The target is a phage head-tail joining protein from Clostridium, or possibly one domain of it: MLLKHIKSSDLKTSVKIQIIGQYKDKDDIPREGIVDEVFKRAKIYTGSSLSLRRQETYNNLGYSIRRLKEVIIRYMELDNKAKVLVDGKVYDIKDYEDIENKKKFLLLICERVE

The starting design is a 78-residue minibinder: GRRARLLRAGQELLEVVRGLSEEQRRLYSRSLDNFERAIREVEEEIENGEDGDDAYTDEELRFEIRQFRAFVRKHQNQ

Computed backbone of the complex, before any changes:
Amino acid sequence: MLLKHIKSSDLKTSVKIQIIGQYKDKDDIPREGIVDEVFKRAKIYTGSSLSLRRQETYNNLGYSIRRLKEVIIRYMELDNKAKVLVDGKVYDIKDYEDIENKKKFLLLICERVE
Amino acid sequence: GRRARLLRAGQELLEVVRGLSEEQRRLYSRSLDNFERAIREVEEEIENGEDGDDAYTDEELRFEIRQFRAFVRKHQNQ
């Protein structure tokens, strides 16, 4: 359940938040790519470990449970397109939620690109 | 204590970043904002006597400091 109490000691997995934006290369051509990186410790739940009700909710929203991860980090402002790197695999951050609106922890709803 | 030493190290790292050019600081703006927030949060936790299970741990603070320091050093050498 997304509303389960989160403790700081649960944040044990190292992840990298890759902020996506535009930059110009040396020939002054606009490119899109990683423009900043933020390192976080996280708690990670796989989609298949979630309750069947929560899995059904994600399925109804168009997510693939097999590629889904819930990634919980210390709160940060996240107003750019971003990805998360976990164990060498890249995930798109599809949505996010300020847990209990406390600006303490942020839930990232992540789907593996490939 | 250990937490106070970690906080001081983080504050010193922020002072180093303030010495960088405005262009460099804009390039790191999200990393910098995240680190400033972490340090501010820990300062408030200490000032308010917060010891709940949602407060920063020493391990988390050390991780943030180590990662941000390495990130800054990498870009100073570019």

The binder's second and third helices lie against target strands carrying Asp36 through Arg41. The loop between these helices reaches the target's His5, Lys7, Ser8 and Arg74. All structures and outcomes here come from computation, and no affinity has been measured. Substituted residues always belong to the binder, and the partners they touch belong to the target.

## Variant 1: position 63

Phe63, on the third helix, rests against the target's Ser14, Phe39, Lys40 and Arg41. What follows from changing phenylalanine 63 to tryptophan?

Result: Predicted affinity holds level. The larger ring keeps these partners except Ser14, so extra bulk appears to add nothing.

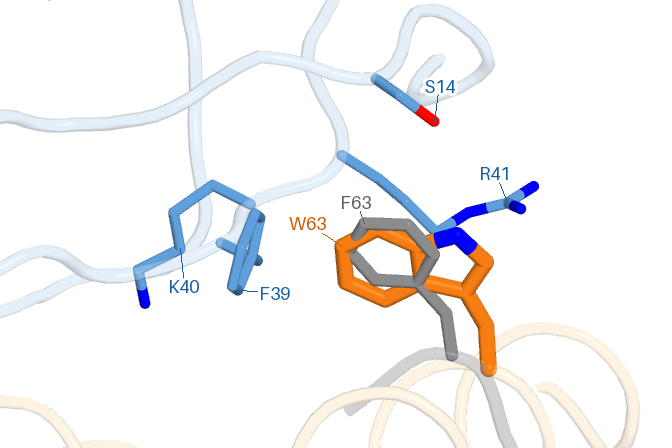
Phenylalanine 63 to tryptophan, with the old side chain in gray, the new in orange, and target Ser14, Phe39, Lys40 and Arg41 in blue. The close-ups each come from a single predicted structure, whose polar contacts are dashed; the text counts only contacts that most of the models share.

## Variant 2: positions 30 and 56

Arg30, on the second helix, lies against the target's Ile19 and Asp36, forms a salt bridge with Asp79 and hydrogen-bonds to Asn80. The loop's Tyr56 leans on target Arg74. What if we change arginine 30 to methionine and tyrosine 56 to valine?

Result: Predicted binding is about the same. Met30 retains Ile19 and Asp36 but loses the Asp79 and Asn80 links, while Val56 only grazes the target. New contacts from binder Glu41 and Glu60 to Arg74 may compensate.

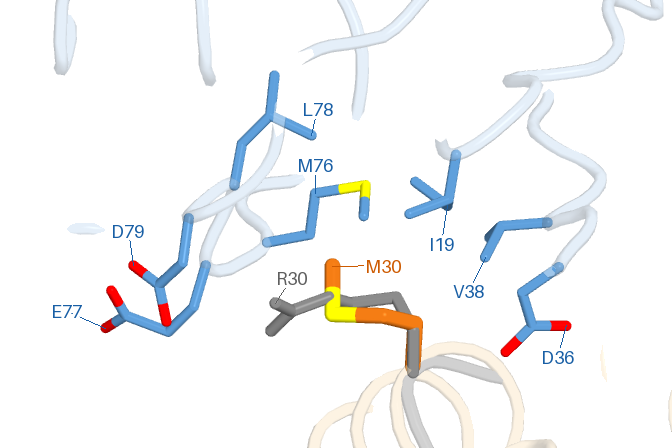
Arginine 30 to methionine, near target Ile19, Asp36 and Asp79.

## Variant 3: positions 59 and 71

On the third helix, Glu59 just brushes target Arg41, and Phe71 target Asp36. How does the design fare with glutamate 59 to methionine and phenylalanine 71 to methionine?

Result: Predicted affinity falls sharply, and no reliable complex emerges. Such faint contacts do not explain this, and either substitution could be responsible.

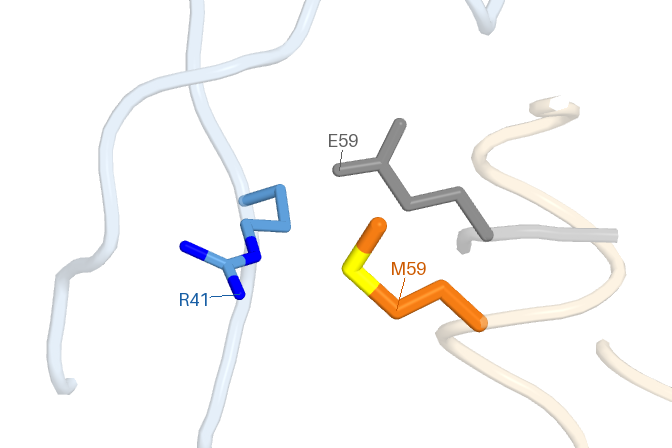
Glutamate 59 to methionine, beside target Arg41.

## Variant 4: position 60

Glu60, on the third helix, forms a salt bridge with target Arg74. What does glutamate 60 to phenylalanine do?

Result: It is expected to hurt badly, leaving the binder's placement uncertain. An aromatic ring can stack on arginine but cannot balance its charge, which probably matters here.

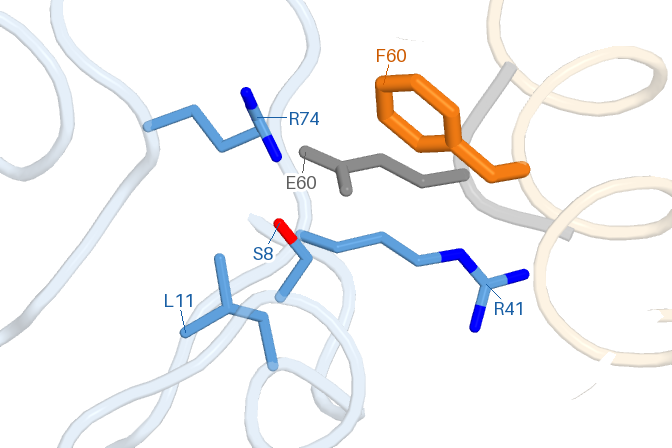
Glutamate 60 to phenylalanine, among target Ser8, Leu11, Arg41 and Arg74.

## Variant 5: position 67

Gln67, further along that helix, sits against target Phe39. Does glutamine 67 to methionine make a difference?

Result: Predicted affinity is essentially unchanged. Methionine touches the same ring, suggesting that greater hydrophobicity earns nothing here.

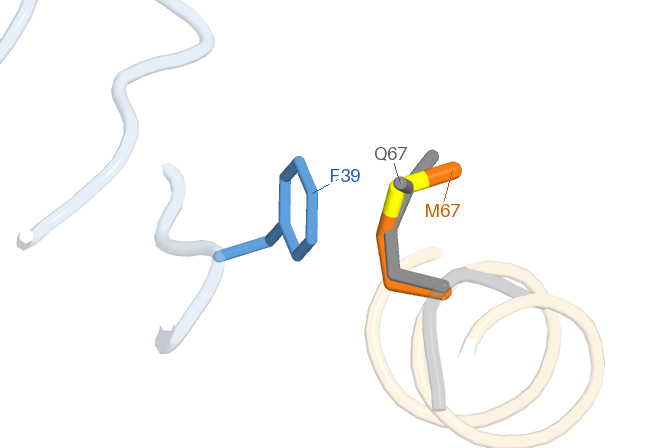
Glutamine 67 to methionine, next to target Phe39.

## Variant 6: position 34

Asn34, on the second helix, contacts target Val38 and hydrogen-bonds to Lys40. What about asparagine 34 to leucine?

Result: The variant is predicted to bind about as well. Leucine covers Val38 and Met76, perhaps making up for the lost hydrogen bond with nonpolar contact.

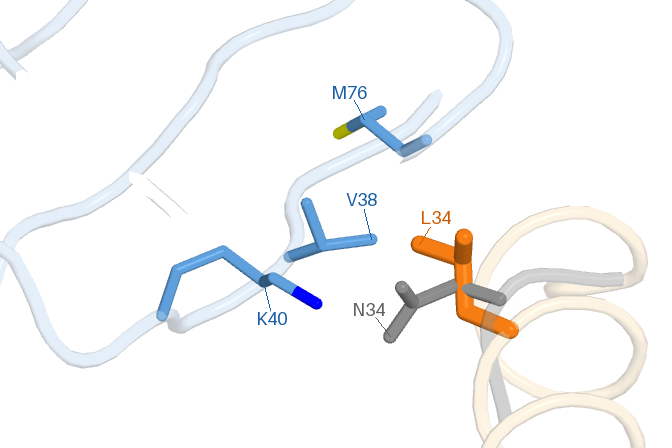
Asparagine 34 to leucine, with target Val38, Lys40 and Met76.

## Variant 7: position 37

Arg37, on the second helix, lies along target Tyr75 and hydrogen-bonds to the backbone of Lys103. How does arginine 37 to isoleucine turn out?

Result: Predicted affinity falls. Isoleucine scarcely reaches Tyr75 and cannot make the hydrogen bond, so it is probably too short for this spot.

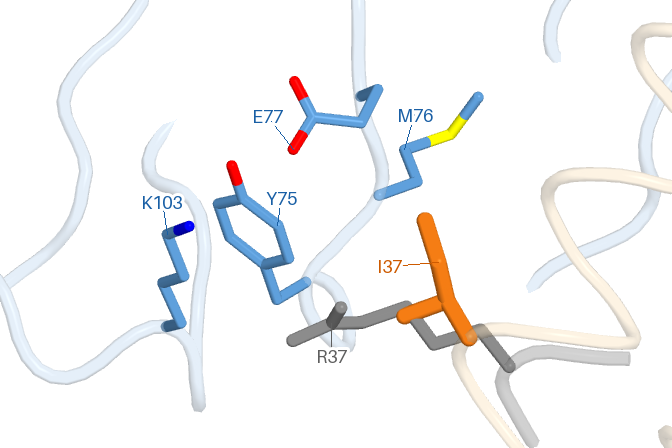
Arginine 37 to isoleucine, near target Tyr75, Glu77 and Lys103.

## Variant 8: positions 27, 30 and 64

Leu27, on the second helix, skims target Val35 and Asp36, and Arg30 spans Ile19, Asp36, Asp79 and Asn80. The third helix's Glu64 pairs with target Lys40. What comes of leucine 27 to lysine, arginine 30 to leucine and glutamate 64 to glutamine?

Result: Together they leave predicted affinity level. Lys27 finds no steady partner, Leu30 keeps only Ile19, and Gln64 hydrogen-bonds to Phe39's backbone. Both original salt bridges seem dispensable in this combination.

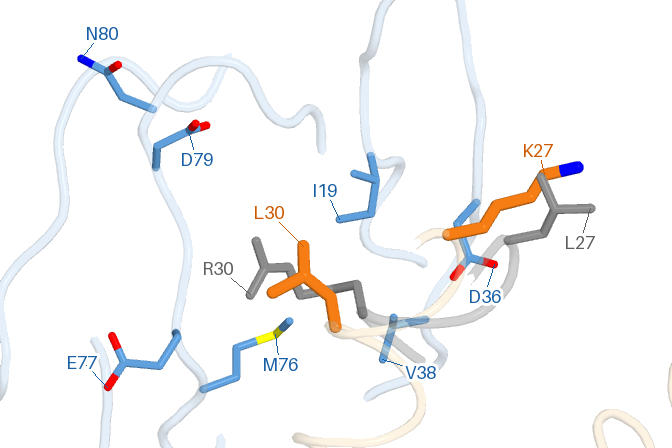
Arginine 30 to leucine and leucine 27 to lysine, near target Ile19, Asp36 and Asp79.

## Variant 9: positions 50, 53 and 63

In the loop, Glu50 grazes target Lys104, while Asp53 hydrogen-bonds to His5, contacts Lys7 and holds Ser8 through its backbone. Phe63 covers Ser14 and Phe39 through Arg41. What if we change glutamate 50 to aspartate, aspartate 53 to proline and phenylalanine 63 to glutamate?

Result: The variant is predicted to bind more weakly. Asp50 has no lasting contact, Pro53 keeps only Ser8, and Glu63 loses Ser14 and Lys40. Any of these losses could contribute.

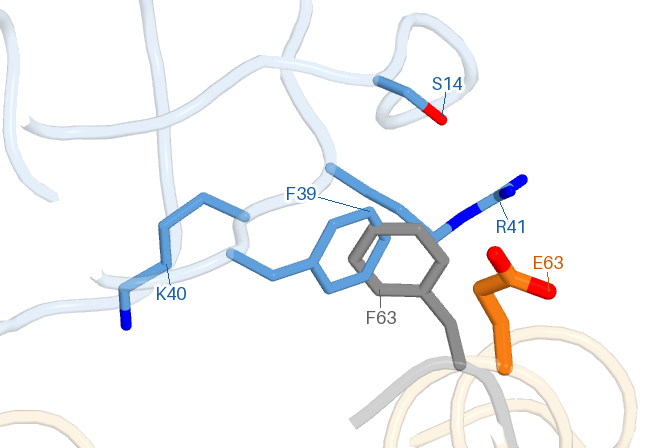
Phenylalanine 63 to glutamate, facing target Ser14, Phe39, Lys40 and Arg41.

## Variant 10: positions 27, 59 and 60

Leu27 and Glu59 touch the target lightly, and Glu60 pairs with its Arg74. What happens with leucine 27 to arginine, glutamate 59 to asparagine and glutamate 60 to aspartate?

Result: Predicted affinity drops steeply, with no dependable binding arrangement. The shorter aspartate may fail to reach Arg74, but the other substitutions could equally be the cause.

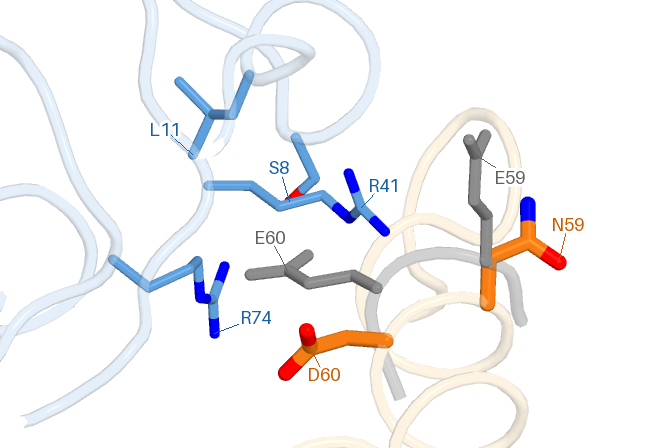
Glutamate 60 to aspartate and glutamate 59 to asparagine, near target Arg41 and Arg74.

## Variant 11: positions 31, 50 and 59

Ser31, on the second helix, hydrogen-bonds to target Asp36 and the backbone of Glu37. Glu50 and Glu59 skim Lys104 and Arg41, respectively. How do serine 31 to alanine, glutamate 50 to glutamine and glutamate 59 to asparagine fare?

Result: They are expected to hurt severely, and the modelled complex is unreliable. Losing the serine hydroxyl is one possible cause. Glu59 is another suspect, since every variant replacing it has fared this way, though it is never changed alone.

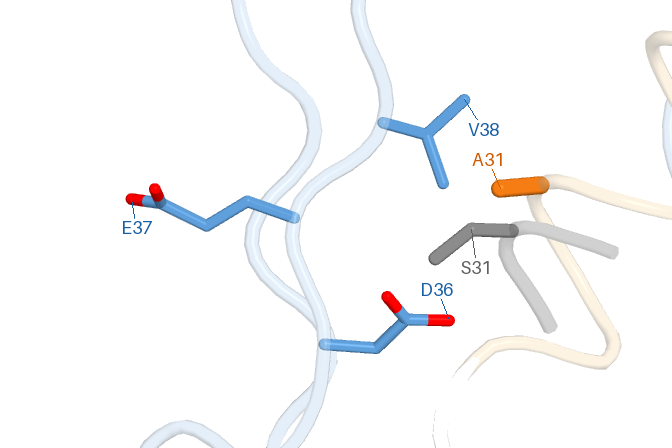
Serine 31 to alanine, beside target Asp36, Glu37 and Val38.

## Variant 12: position 31

Ser31 bonds to the target strand at Asp36 and Glu37. What is the effect of serine 31 to tyrosine alone?

Result: Weaker binding is predicted. Tyr31 keeps its backbone bond to Asp36 and gains contact with Val38, but the side-chain hydrogen bonds disappear. The site probably suits a hydroxyl held close to the helix.

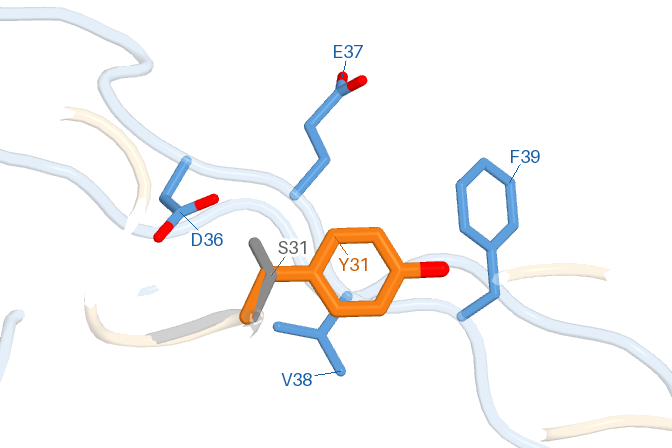
Serine 31 to tyrosine, along target Asp36 through Phe39.

## Variant 13: position 55

The loop's Ala55 hydrogen-bonds to target Ser8 through its backbone. Does alanine 55 to arginine matter?

Result: Predicted affinity hardly moves. The bond survives, presumably because it does not involve the side chain.

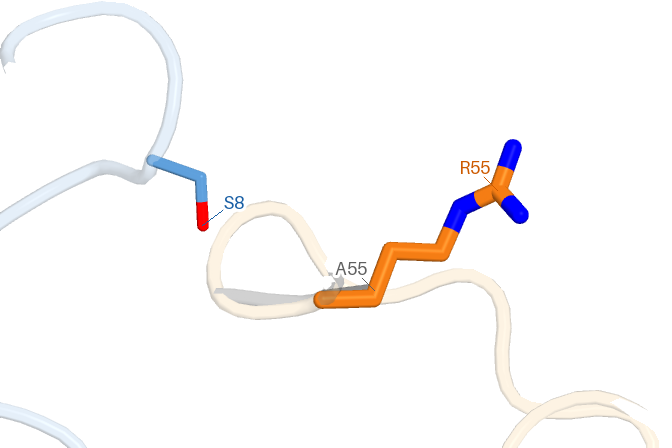
Alanine 55 to arginine, next to target Ser8.

## Variant 14: positions 37 and 53

Arg37 reaches target Tyr75 and Lys103, while Asp53 engages His5, Lys7 and Ser8. What follows from arginine 37 to histidine and aspartate 53 to glutamate?

Result: Predicted affinity declines. Glu53 preserves most of its contacts, whereas His37 only brushes Tyr75 and Lys103. This echoes Ile37, though the pair cannot be separated.

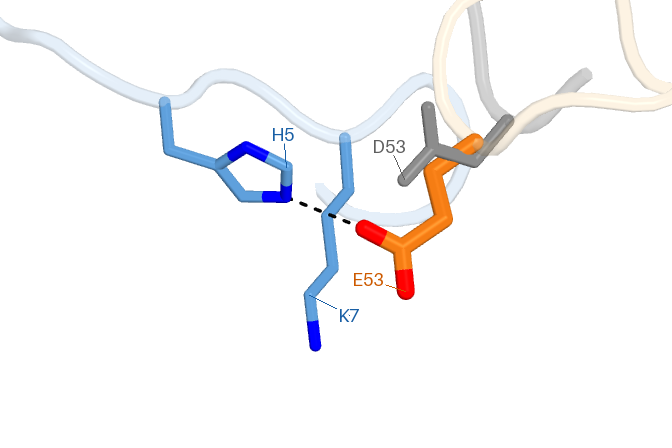
Aspartate 53 to glutamate, with target His5 and Lys7.

## Variant 15: positions 1 and 57

Gly1 has no steady target contact, and the loop's Thr57 rests on target Ser8. What about glycine 1 to serine with threonine 57 to aspartate?

Result: The pair is expected to hurt. Ser1 stays clear of the target, while Asp57 only skims Ser8 and Ser9, making the lost threonine packing the likelier cause.

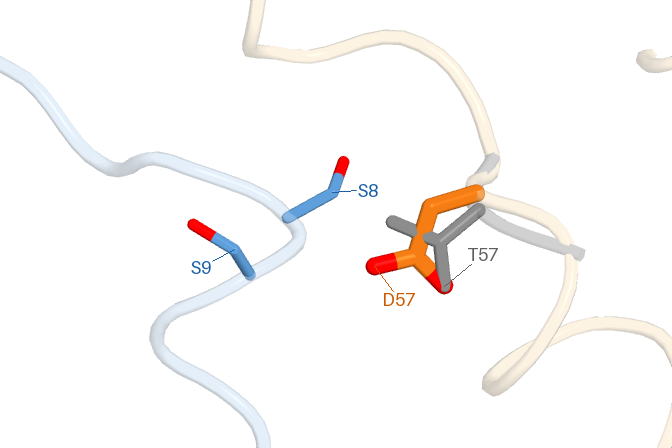
Threonine 57 to aspartate, near target Ser8 and Ser9.

## Variant 16: position 27

Leu27 makes glancing contact with target Val35 and Asp36. What does leucine 27 to glutamine do?

Result: Predicted affinity rises, and this becomes the best design so far. Gln27 touches just as lightly, although binder Glu60 now packs against target Arg41. The local contacts do not explain the gain.

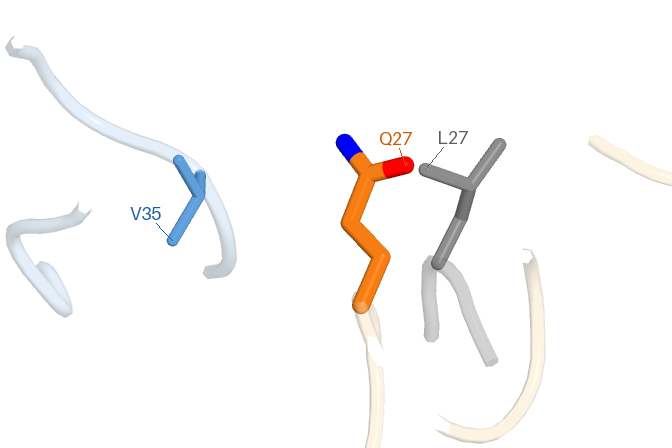
Leucine 27 to glutamine, beside target Val35.

## Variant 17: positions 28 and 67

With Gln27 retained, neighbouring Tyr28 grazes target Val35 and Asp36, and Gln67 rests on Phe39. How do tyrosine 28 to histidine and glutamine 67 to asparagine fare?

Result: The variant is predicted to bind more tightly, and both substitutions carry forward. His28 lies against Asp36 and hydrogen-bonds to it, while Asn67 keeps Phe39. The new bond is a plausible reason, but neither substitution is tested alone.

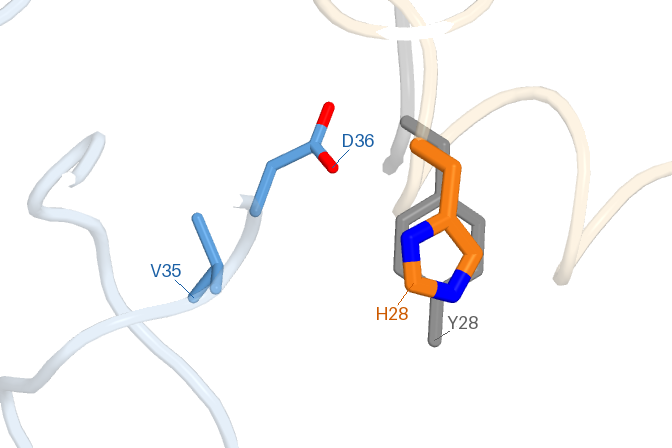
Tyrosine 28 to histidine, near target Val35 and Asp36.

## Variant 18: positions 17, 30 and 64

In the best design so far, the first helix's Val17 has no steady target partner. Arg30 still reaches Ile19, Asp36, Asp79 and Asn80, and Glu64 now only brushes Phe39. What if we change valine 17 to alanine, arginine 30 to alanine and glutamate 64 to glutamine?

Result: Predicted affinity rises, and all three are kept. Ala17 remains off the interface, Ala30 retains Ile19 and the backbone bond to Asp36, and Gln64 hydrogen-bonds to Phe39's backbone. Binder Gln27 also gains a bond to Val35's backbone, and binder Ala55 and Glu60 gain contacts with Arg74. The combination may seat the binder more closely.

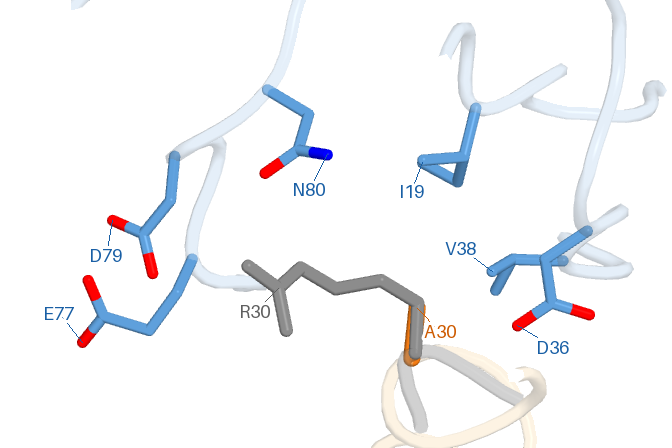
Arginine 30 to alanine, among target Ile19, Asp36, Asp79 and Asn80.

## Variant 19: positions 55 and 64

Ala55's backbone now bonds to target Ser8 and Arg74, and Gln64 to the backbone of Phe39. What comes of alanine 55 to glutamate and glutamine 64 to alanine?

Result: Much weaker binding is predicted, with no trustworthy placement. Ala64 cannot make glutamine's hydrogen bond, and Glu55 adds charge to an already acidic loop. Either could be responsible.

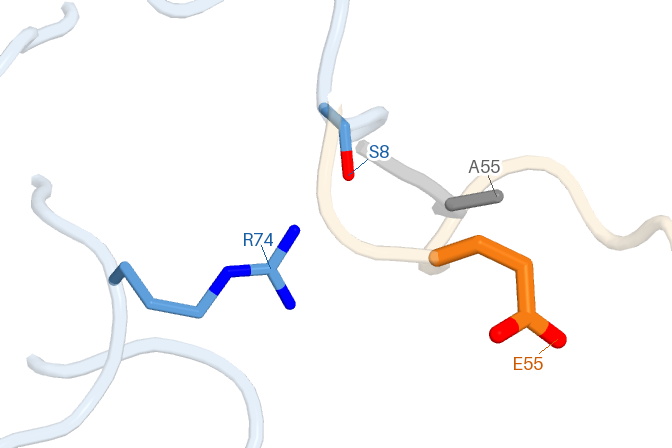
Alanine 55 to glutamate, near target Ser8 and Arg74.

## The final design

Variant 18 is the best overall, carrying Ala17, Gln27, His28, Ala30, Gln64 and Asn67. It has a confidently modelled interface and is predicted to bind far more tightly than the start.

Its sequence is: GRRARLLRAGQELLEVARGLSEEQRRQHSASLDNFERAIREVEEEIENGEDGDDAYTDEELRFQIRNFRAFVRKHQNQ

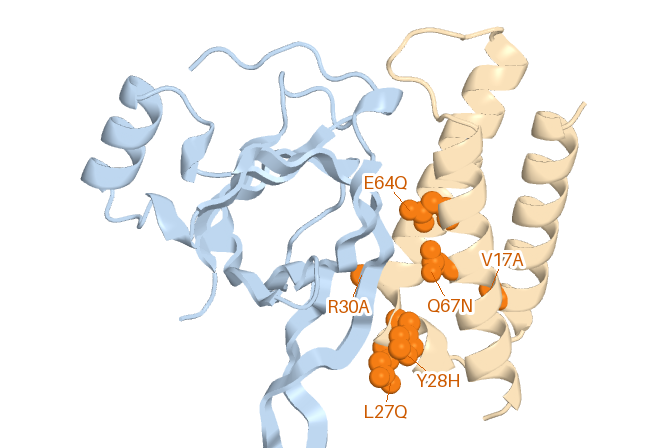
The final complex, with the target in pale blue, the binder in pale orange and side chains that differ from the start as orange spheres.

## What this target wants

The predictions favor polar side chains that hydrogen-bond along the target's Val35 to Phe39 strand: binder Gln27, His28, Ser31 and Gln64. They also favor Glu60 opposite target Arg74, a long arginine at binder position 37 against Tyr75, and an aromatic ring at 63 over Phe39 to Arg41. Binder Glu59, which finally forms a salt bridge with target Arg41, looks worth keeping, as do Asp53 and Thr57 in the loop that grips target Ser8.

Binder positions 30, 34 and 67 appear more forgiving, though added hydrophobicity there brings no predicted gain. The predictions argue against a bulky residue at 31, a shorter one at 37 and an aromatic replacement for the acid at 60.